The target was a transcription regulator PadR N-terminal domain-containing protein from a Candidatus Bathyarchaeota archaeon.

Target sequence: MYFNIIKELYKDDLLKIKMMKMSEMEEELVRGVIRNLSRLIILWILRQESRSGYNVLKEMQRLTEQKFHPGIVYPLLYELEDETFISGEWVRKNKRRIKRYTITEKGKELLNRLHRLFEFPMKEILHDFLSNKNS

Starting minibinder: MMSEEDYRRFLDELLRKLKDVERRFENGEIDEKTFIDRASSILAAAIFVKLAKGSDMTSEDVEAAMEFFLGDQ

A model of the two together, with the target as the first chain:
């Protein structure tokens, strides 16, 4: 099945005009859009089970086949926690304290409303978006 | 299921928001960082609204998603 939803959105005057003429600002806007979509991916990852921030980063990389810098992922976790979509708890594991994140009822309710989006593999959505940028 | 009327209304609202943010940036009322933050949130919401078209998502579901992407803007 060909997944062209991202490419169809790219044809909209709202996105197409803003992307055509910009160099550095266009790149920053695209990164901002990816950051916003990554917030949903993080919620989906944590819906499956509670995880440390490191494991969230690894799961994002596995699902999207993209490299993510900790400096991008951890601020997203902080934002979601501040907005109460997830909660963090320090737990002791062996000699270390690890912060584990758990999705809240608010986060679960959001994902339940958005369940249609997760019928498509998130890997394909992000790959199409990133491939459109590189072409 | 979102109606065609609600779909167009959501996109029109997002377009108006984007034009307002763009105007404020061009007028120097907001800086580049603020423009990028707000504009990217609006664009993410627009992507979602287009993804929701033709799905079984309701207008209420779409409003919840817009609130998630836009926050208090």
């Amino acid at each position: 099945m060909y997944f062209n939803i991202i490419k169809e959105l790219y044809k909209d005057d709202l996105l197409k005009i803003k992307m055509m003429k910009m160099s550095e600002m266009e790149e920053e806007l695209v990164r901002g859009v990816i950051r916003n979509l990554s917030r949903l991916i993080i919620l989906w990852i944590l819906r499956q089970e509670s995880r440390s921030g490191y494991n969230v980063l690894k799961e994002m990389q596995r699902l999207t086949e993209q490299k993510f810098h900790p400096g991008i992922v951890y601020p997203l976790l902080y934002e979601l926690e501040d907005e109460t979509f997830i909660s963090g708890e320090w737990v002791r594991k062996n000699k270390r304290r690890i912060k584990r994140y758990t999705i809240t009822e608010k986060g679960k309710e959001l994902l339940n409303r958005l369940h249609r989006l997760f019928e498509f593999p998130m890997k394909e959505i992000l790959h199409d978006f990133l491939s459109n940028k590189n072409s | 299921m979102m109606s065609e009327e609600d779909y167009r209304r959501f996109l029109d609202e997002l377009l108006r928001k984007l034009k307002d943010v763009e105007r404020r940036f061009e007028n120097g009322e907001i800086d580049e960082k603020t423009f990028i933050d707000r504009a990217s949130s609006i664009l993410a919401a627009a992507i979602f609204v287009k993804l929701a078209k033709g799905s079984d998502m309701t207008s209420e579901d779409v409003e919840a998603a817009m609130e998630f992407f836009l926050g208090d803007q």

Every structure and binding outcome here was computed rather than measured.

The first variant changed the binder by K50L and F68L, and the predicted verdict was detrimental. Leu50 gave up lysine's salt bridge to target Asp12 and rested against target Ile5. Leu68 kept a backbone hydrogen bond to target Arg39 but, unlike phenylalanine, fell short of target Leu43 and Leu80. The pose shifted, and either loss could have been responsible. The starting design remained the incumbent, the best so far.

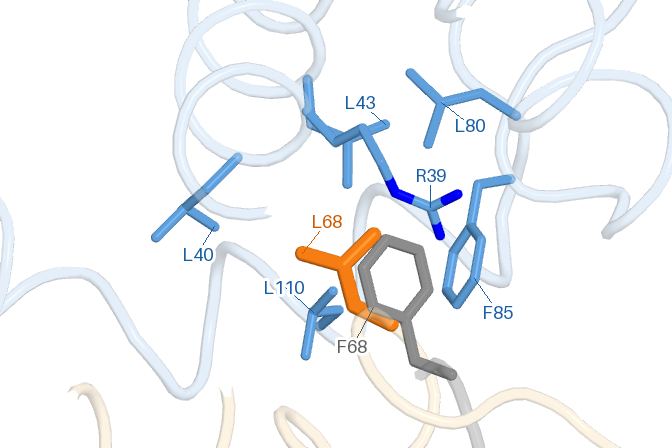
F68L, with the old side chain in gray, the new one in orange, and target Arg39, Leu40, Leu43, Leu80, Phe85 and Leu110 in blue. Dashes in these pictures mark polar contacts in a single prediction; the text follows the consensus of the predictions, so the two can differ.

The binder bearing L11E and S55I was predicted to stick to the target better than the incumbent. In a binder loop, Ser55 had made no lasting contact, whereas Ile55 lay against target Arg116, Leu117 and Phe120. Binder position 11 had no steady partner before or after, so the added nonpolar packing seemed the likelier cause, though it was not tested alone. Both changes were carried forward.

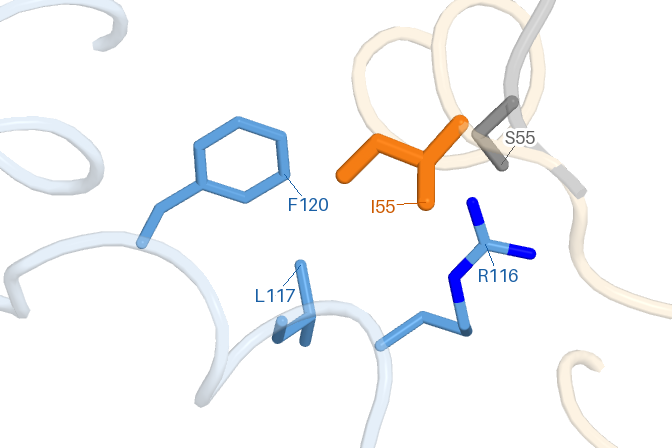
S55I beside target Arg116, Leu117 and Phe120, with the old binder laid onto the new pose.

With D56E and F69V, recognition of the target was expected to deteriorate sharply. Binder Asp56 had only grazed target Arg116, while Phe69, in the binder's third helix, had covered target Asn36 and Leu37. Valine may have been too short to replace the ring, but no reliable pose emerged to show this. The incumbent stayed.

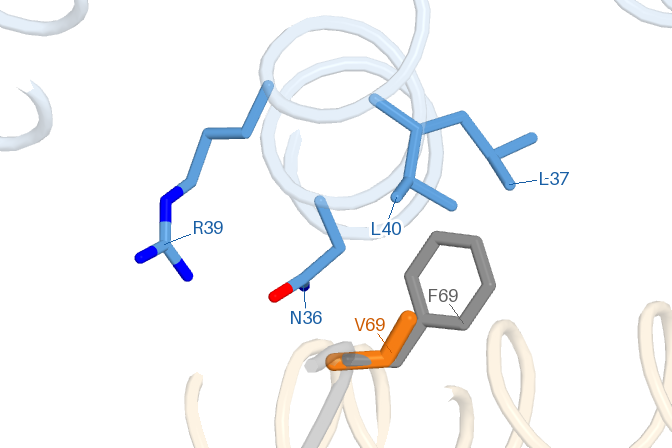
F69V near target Asn36, Leu37, Arg39 and Leu40.

Following L51F and F68L, the complex showed severely impaired predicted binding. Binder Leu51 had lacked a steady contact, whereas Phe68 had filled a largely hydrophobic pocket on the target. Shrinking that residue again accompanied a setback, but the variant could not be placed with confidence, leaving each change's share unknown. Neither was kept.

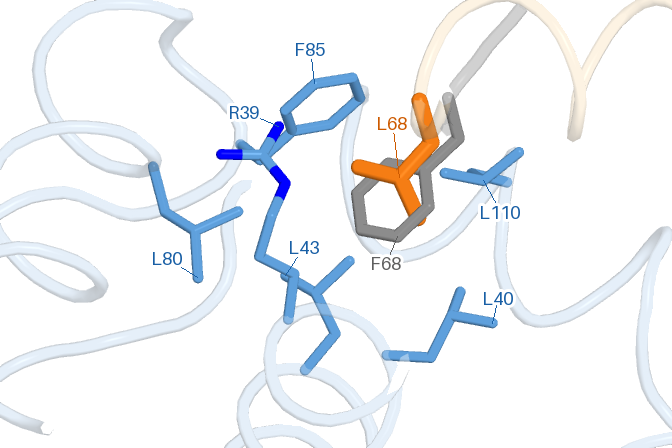
F68L among target Arg39, Leu40, Leu43, Leu80, Phe85 and Leu110.

S41A with F48I was flagged as probably tighter than the incumbent in the prediction. In the binder's second helix, Ala41 lost serine's hydrogen bond to target Asn36, and Ile48 kept phenylalanine's contact with target Leu117 but not Leu114. These losses did not explain the gain. It may have come from a shifted pose, in which binder Lys50 formed a salt bridge with target Asp12 and binder Met57 met target Leu117. Both changes were kept.

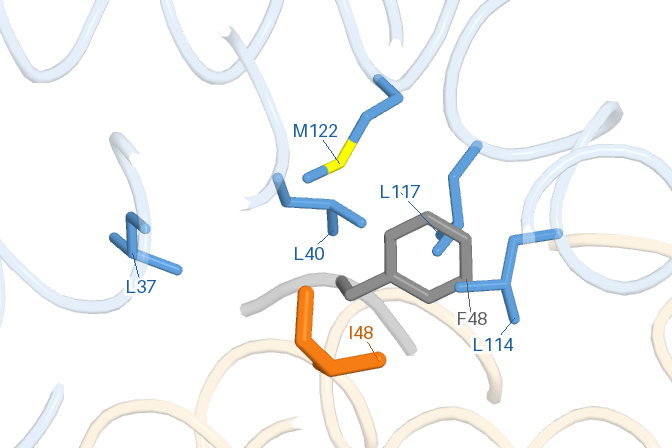
F48I near target Leu37, Leu40, Leu114, Leu117 and Met122.

Due to K50N and F69T, the modelled interaction was undermined. Neutral Asn50 traded the salt bridge to target Asp12 for contact with target Ile5. Thr69 only brushed target Asn36 and Leu40, where phenylalanine had pressed against both and Leu37. The pose moved too. Lost charge pairing and lost hydrophobic cover were both plausible causes, and the variant was dropped.

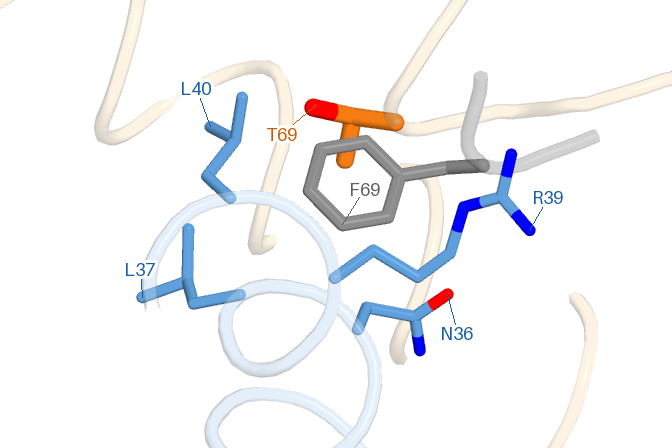
F69T beside target Asn36, Leu37, Arg39 and Leu40.

For the E32R and I47T variant, the computed verdict was beneficial. Binder Glu32 had held its negative charge near target Glu28. Arginine turned that likely repulsion into a salt bridge while still lying against target Met25. Thr47 preserved isoleucine's contact with target Leu9, and binder Asp56 settled back against target Arg116. The charge reversal offered the clearest explanation, although it was not isolated. This variant became the incumbent.

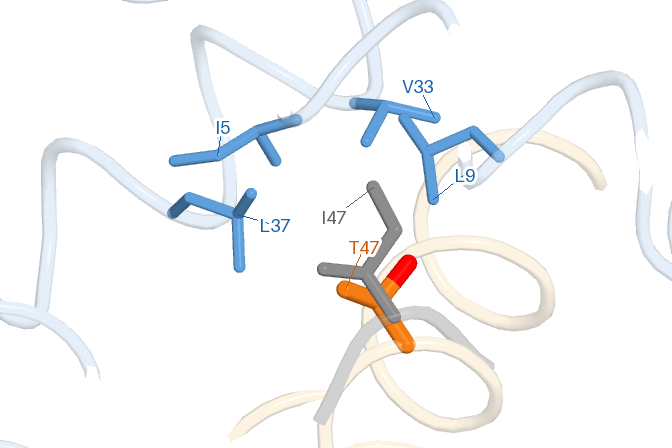
I47T near target Ile5, Leu9, Val33 and Leu37.

The binder bearing A44F and T47F was predicted to hold the target far less well than the incumbent. Phe44 added target Val33 to alanine's partners, Asn36 and Leu37, while residue 47 left target Leu9 for Ile125. Hydrogen bonds from binder Ser40 and Phe68 to the target disappeared, suggesting that the rings crowded a closely fitted helix face. Both were discarded.

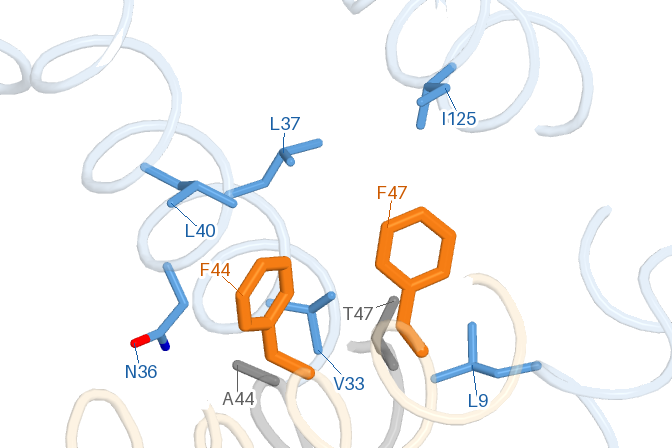
A44F and T47F with target Leu9, Val33, Asn36, Leu37, Leu40 and Ile125.

Once K50H and D61W were made, predicted recognition deteriorated greatly. Binder Asp61 had formed a salt bridge with target Arg113, but uncharged tryptophan merely skimmed Arg113 and Leu114. His50 lost what had become a faint contact with target Asp12. The bridge from binder Asp56 to target Arg116 also broke, so lost charge pairing probably contributed. The incumbent stood.

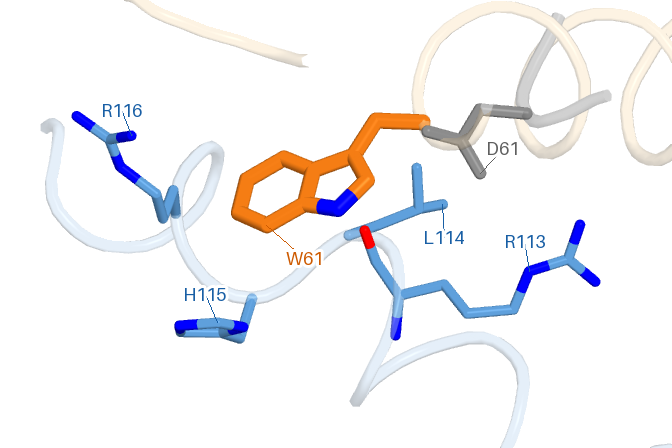
D61W beside target Arg113, Leu114, His115 and Arg116.

Following F35I and A41I, modelled binding was essentially unchanged. Ile35 retained phenylalanine's contact with target Met25 and added Met22, while Ile41, like alanine, hardly reached target Asn36. Contacts gained and lost elsewhere may have balanced out. With no clear advantage, the pair was not adopted.

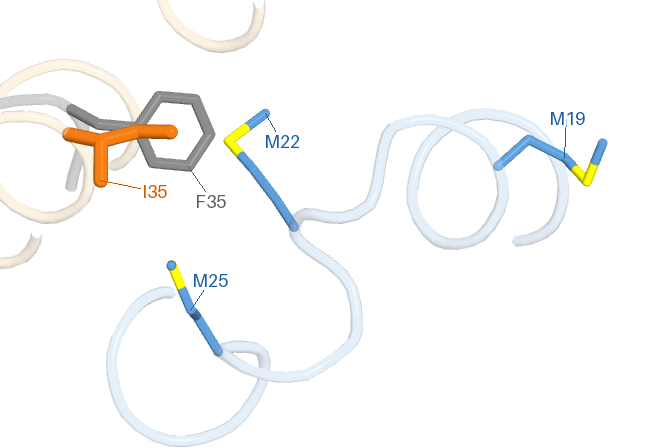
F35I near target Met19, Met22 and Met25.

The prediction flagged A44L with L51T as probably much looser than the incumbent. Leu44 met target Asn36 and Leu37, as alanine had, and Thr51 leaned on target Phe120 instead of grazing Leu117 and Pro121. Binder Leu43 lost target Val33, and binder Phe69 lost target Leu37. Extra bulk at position 44 may have disturbed this surrounding fit. Neither change was retained.

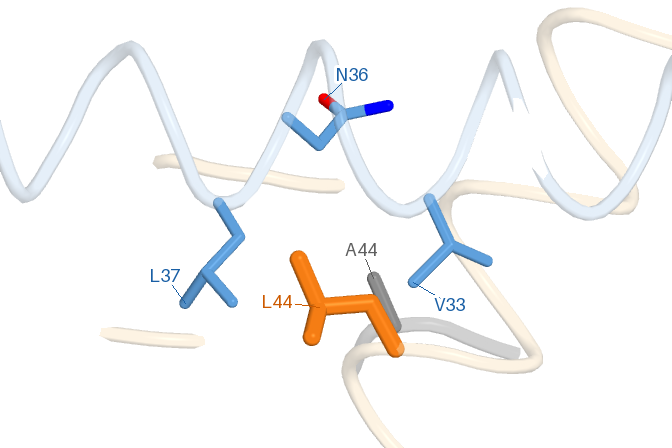
A44L beside target Val33, Asn36 and Leu37, with the old binder laid onto the new pose.

A41G and A45I together greatly undermined the predicted interaction. The contacts did not explain it: binder residue 41 still just brushed target Asn36, and residue 45 still had no steady partner. Glycine and isoleucine both favor helices less than alanine does, so the second helix may have been destabilized. The incumbent remained.

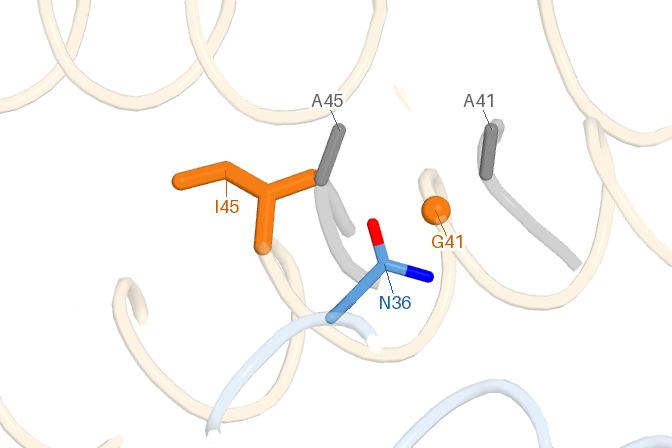
A41G and A45I with target Asn36.

The R32N and D61Y variant was computed to be strongly detrimental. Asn32 lost both the salt bridge to target Glu28 and the contact with Met25. Tyr61 exchanged the bridge to target Arg113 for packing against Leu114 and Leu117. As the pose shifted, binder Asp56 also parted from target Arg116. New hydrophobic contact apparently could not repay the lost charge pairs, and the variant was set aside.

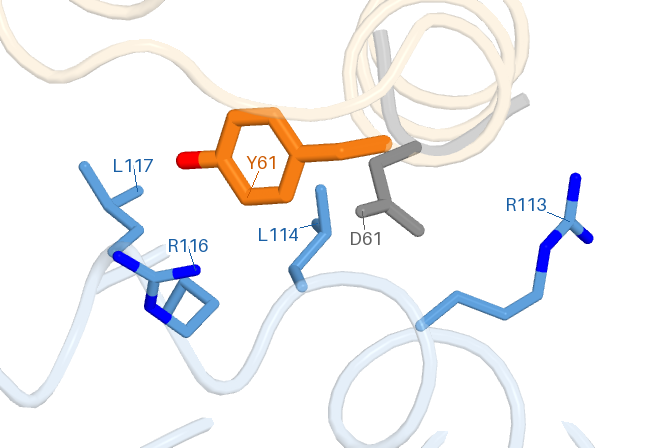
D61Y near target Arg113, Leu114, Arg116 and Leu117, with the old binder laid onto the new pose.

The binder bearing L15F and F69Y was expected to stick far worse than the incumbent. In the binder's first helix, Leu15 had rested on target Leu14, whereas Phe15 only grazed target Asp13. Tyr69 gained a hydrogen bond to the backbone of target Asn36 but lost target Leu37 and Leu40. Both sites thus surrendered nonpolar packing, which probably outweighed the new bond. Neither change was kept.

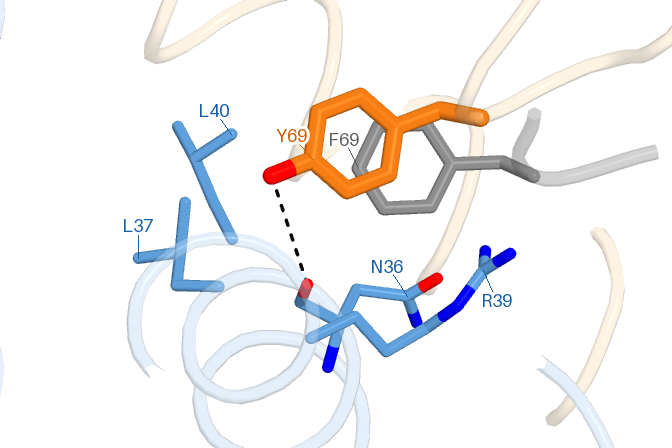
F69Y beside target Asn36, Leu37, Arg39 and Leu40.

With L14E and A41F in place, recognition was predicted to deteriorate steeply. Binder residue 14 lost its slight contact with the target's Leu14, while Phe41 pressed on target Asn36, which alanine had scarcely reached. The pose shifted, separating binder Asp56 from target Arg116 and binder Phe68 from target Leu40. The ring may have displaced the binder, or glutamate may have unsettled its fold. The incumbent was retained.

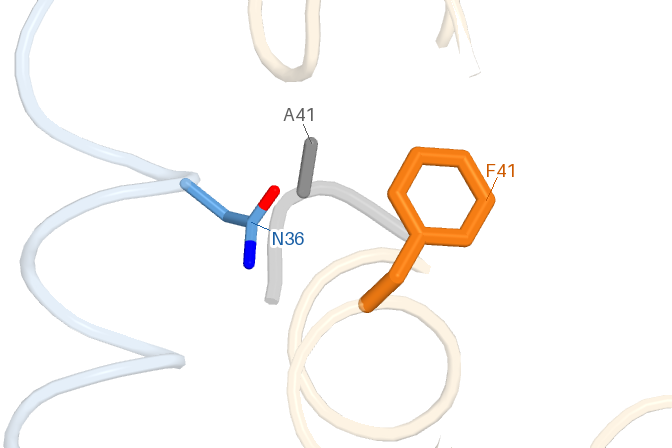
A41F next to target Asn36.

Following A44R and K50R, the complex showed badly impaired predicted binding. Binder Ala44 had sat against target Asn36 and Leu37, and Lys50 had lightly touched target Asp12. No trustworthy pose was obtained, but crowding by Arg44 would be consistent with the phenylalanine and leucine variants there. These changes were also dropped.

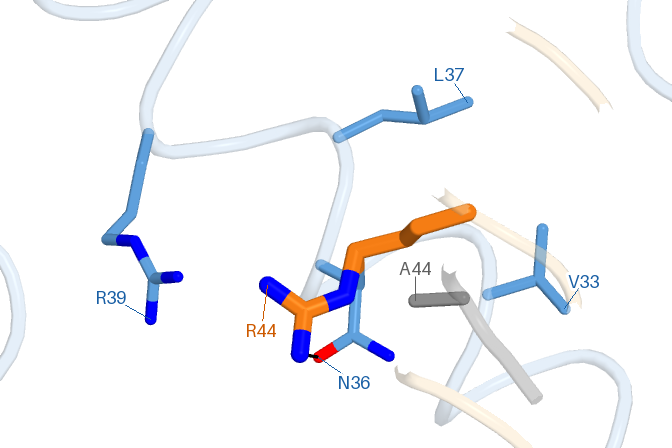
A44R near target Val33, Asn36, Leu37 and Arg39.

The best design overall carried L11E, E32R, S41A, I47T, F48I and S55I, and was predicted to bind far better than the starting design.

Final sequence: MMSEEDYRRFEDELLRKLKDVERRFENGEIDRKTFIDRASAILAAATIVKLAKGIDMTSEDVEAAMEFFLGDQ

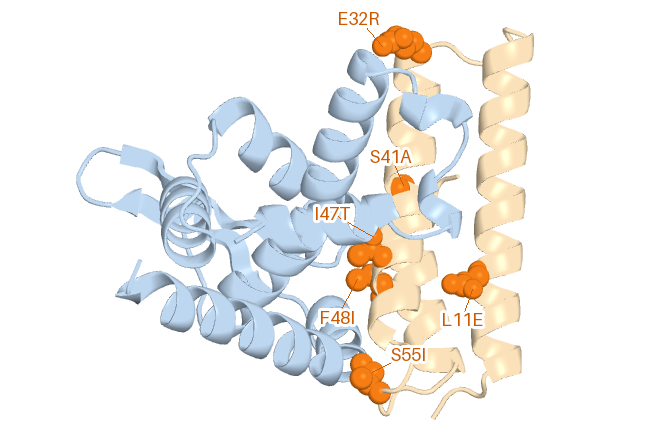
The whole final complex, with the target in pale blue, the binder in pale orange and side chains that differ from the start as orange spheres.

Against this target, the predictions favored hydrophobic packing supported by complementary charges. Binder Phe68 filled the pocket lined by target Leu40, Leu43, Leu80, Phe85 and Leu110, and binder Phe69 covered target Asn36, Leu37 and Leu40. Nonpolar side chains also suited binder position 15 against target Leu14, position 35 against target Met25, and positions 48 and 55 against target Leu117. The favored charges were binder Arg32 opposite target Glu28, and binder Asp56 and Asp61 opposite target Arg116 and Arg113, respectively. Near target Asn36, the preferred design stayed compact, with Ser40 hydrogen bonding and alanine at position 44.

Because changes came in pairs, each lesson about a single position remained an inference. Within that limit, the predictions argued against replacing binder Phe68, Phe69 or Lys50, enlarging Ala44, putting glycine or phenylalanine at position 41, or trading Asp61 for an aromatic side chain.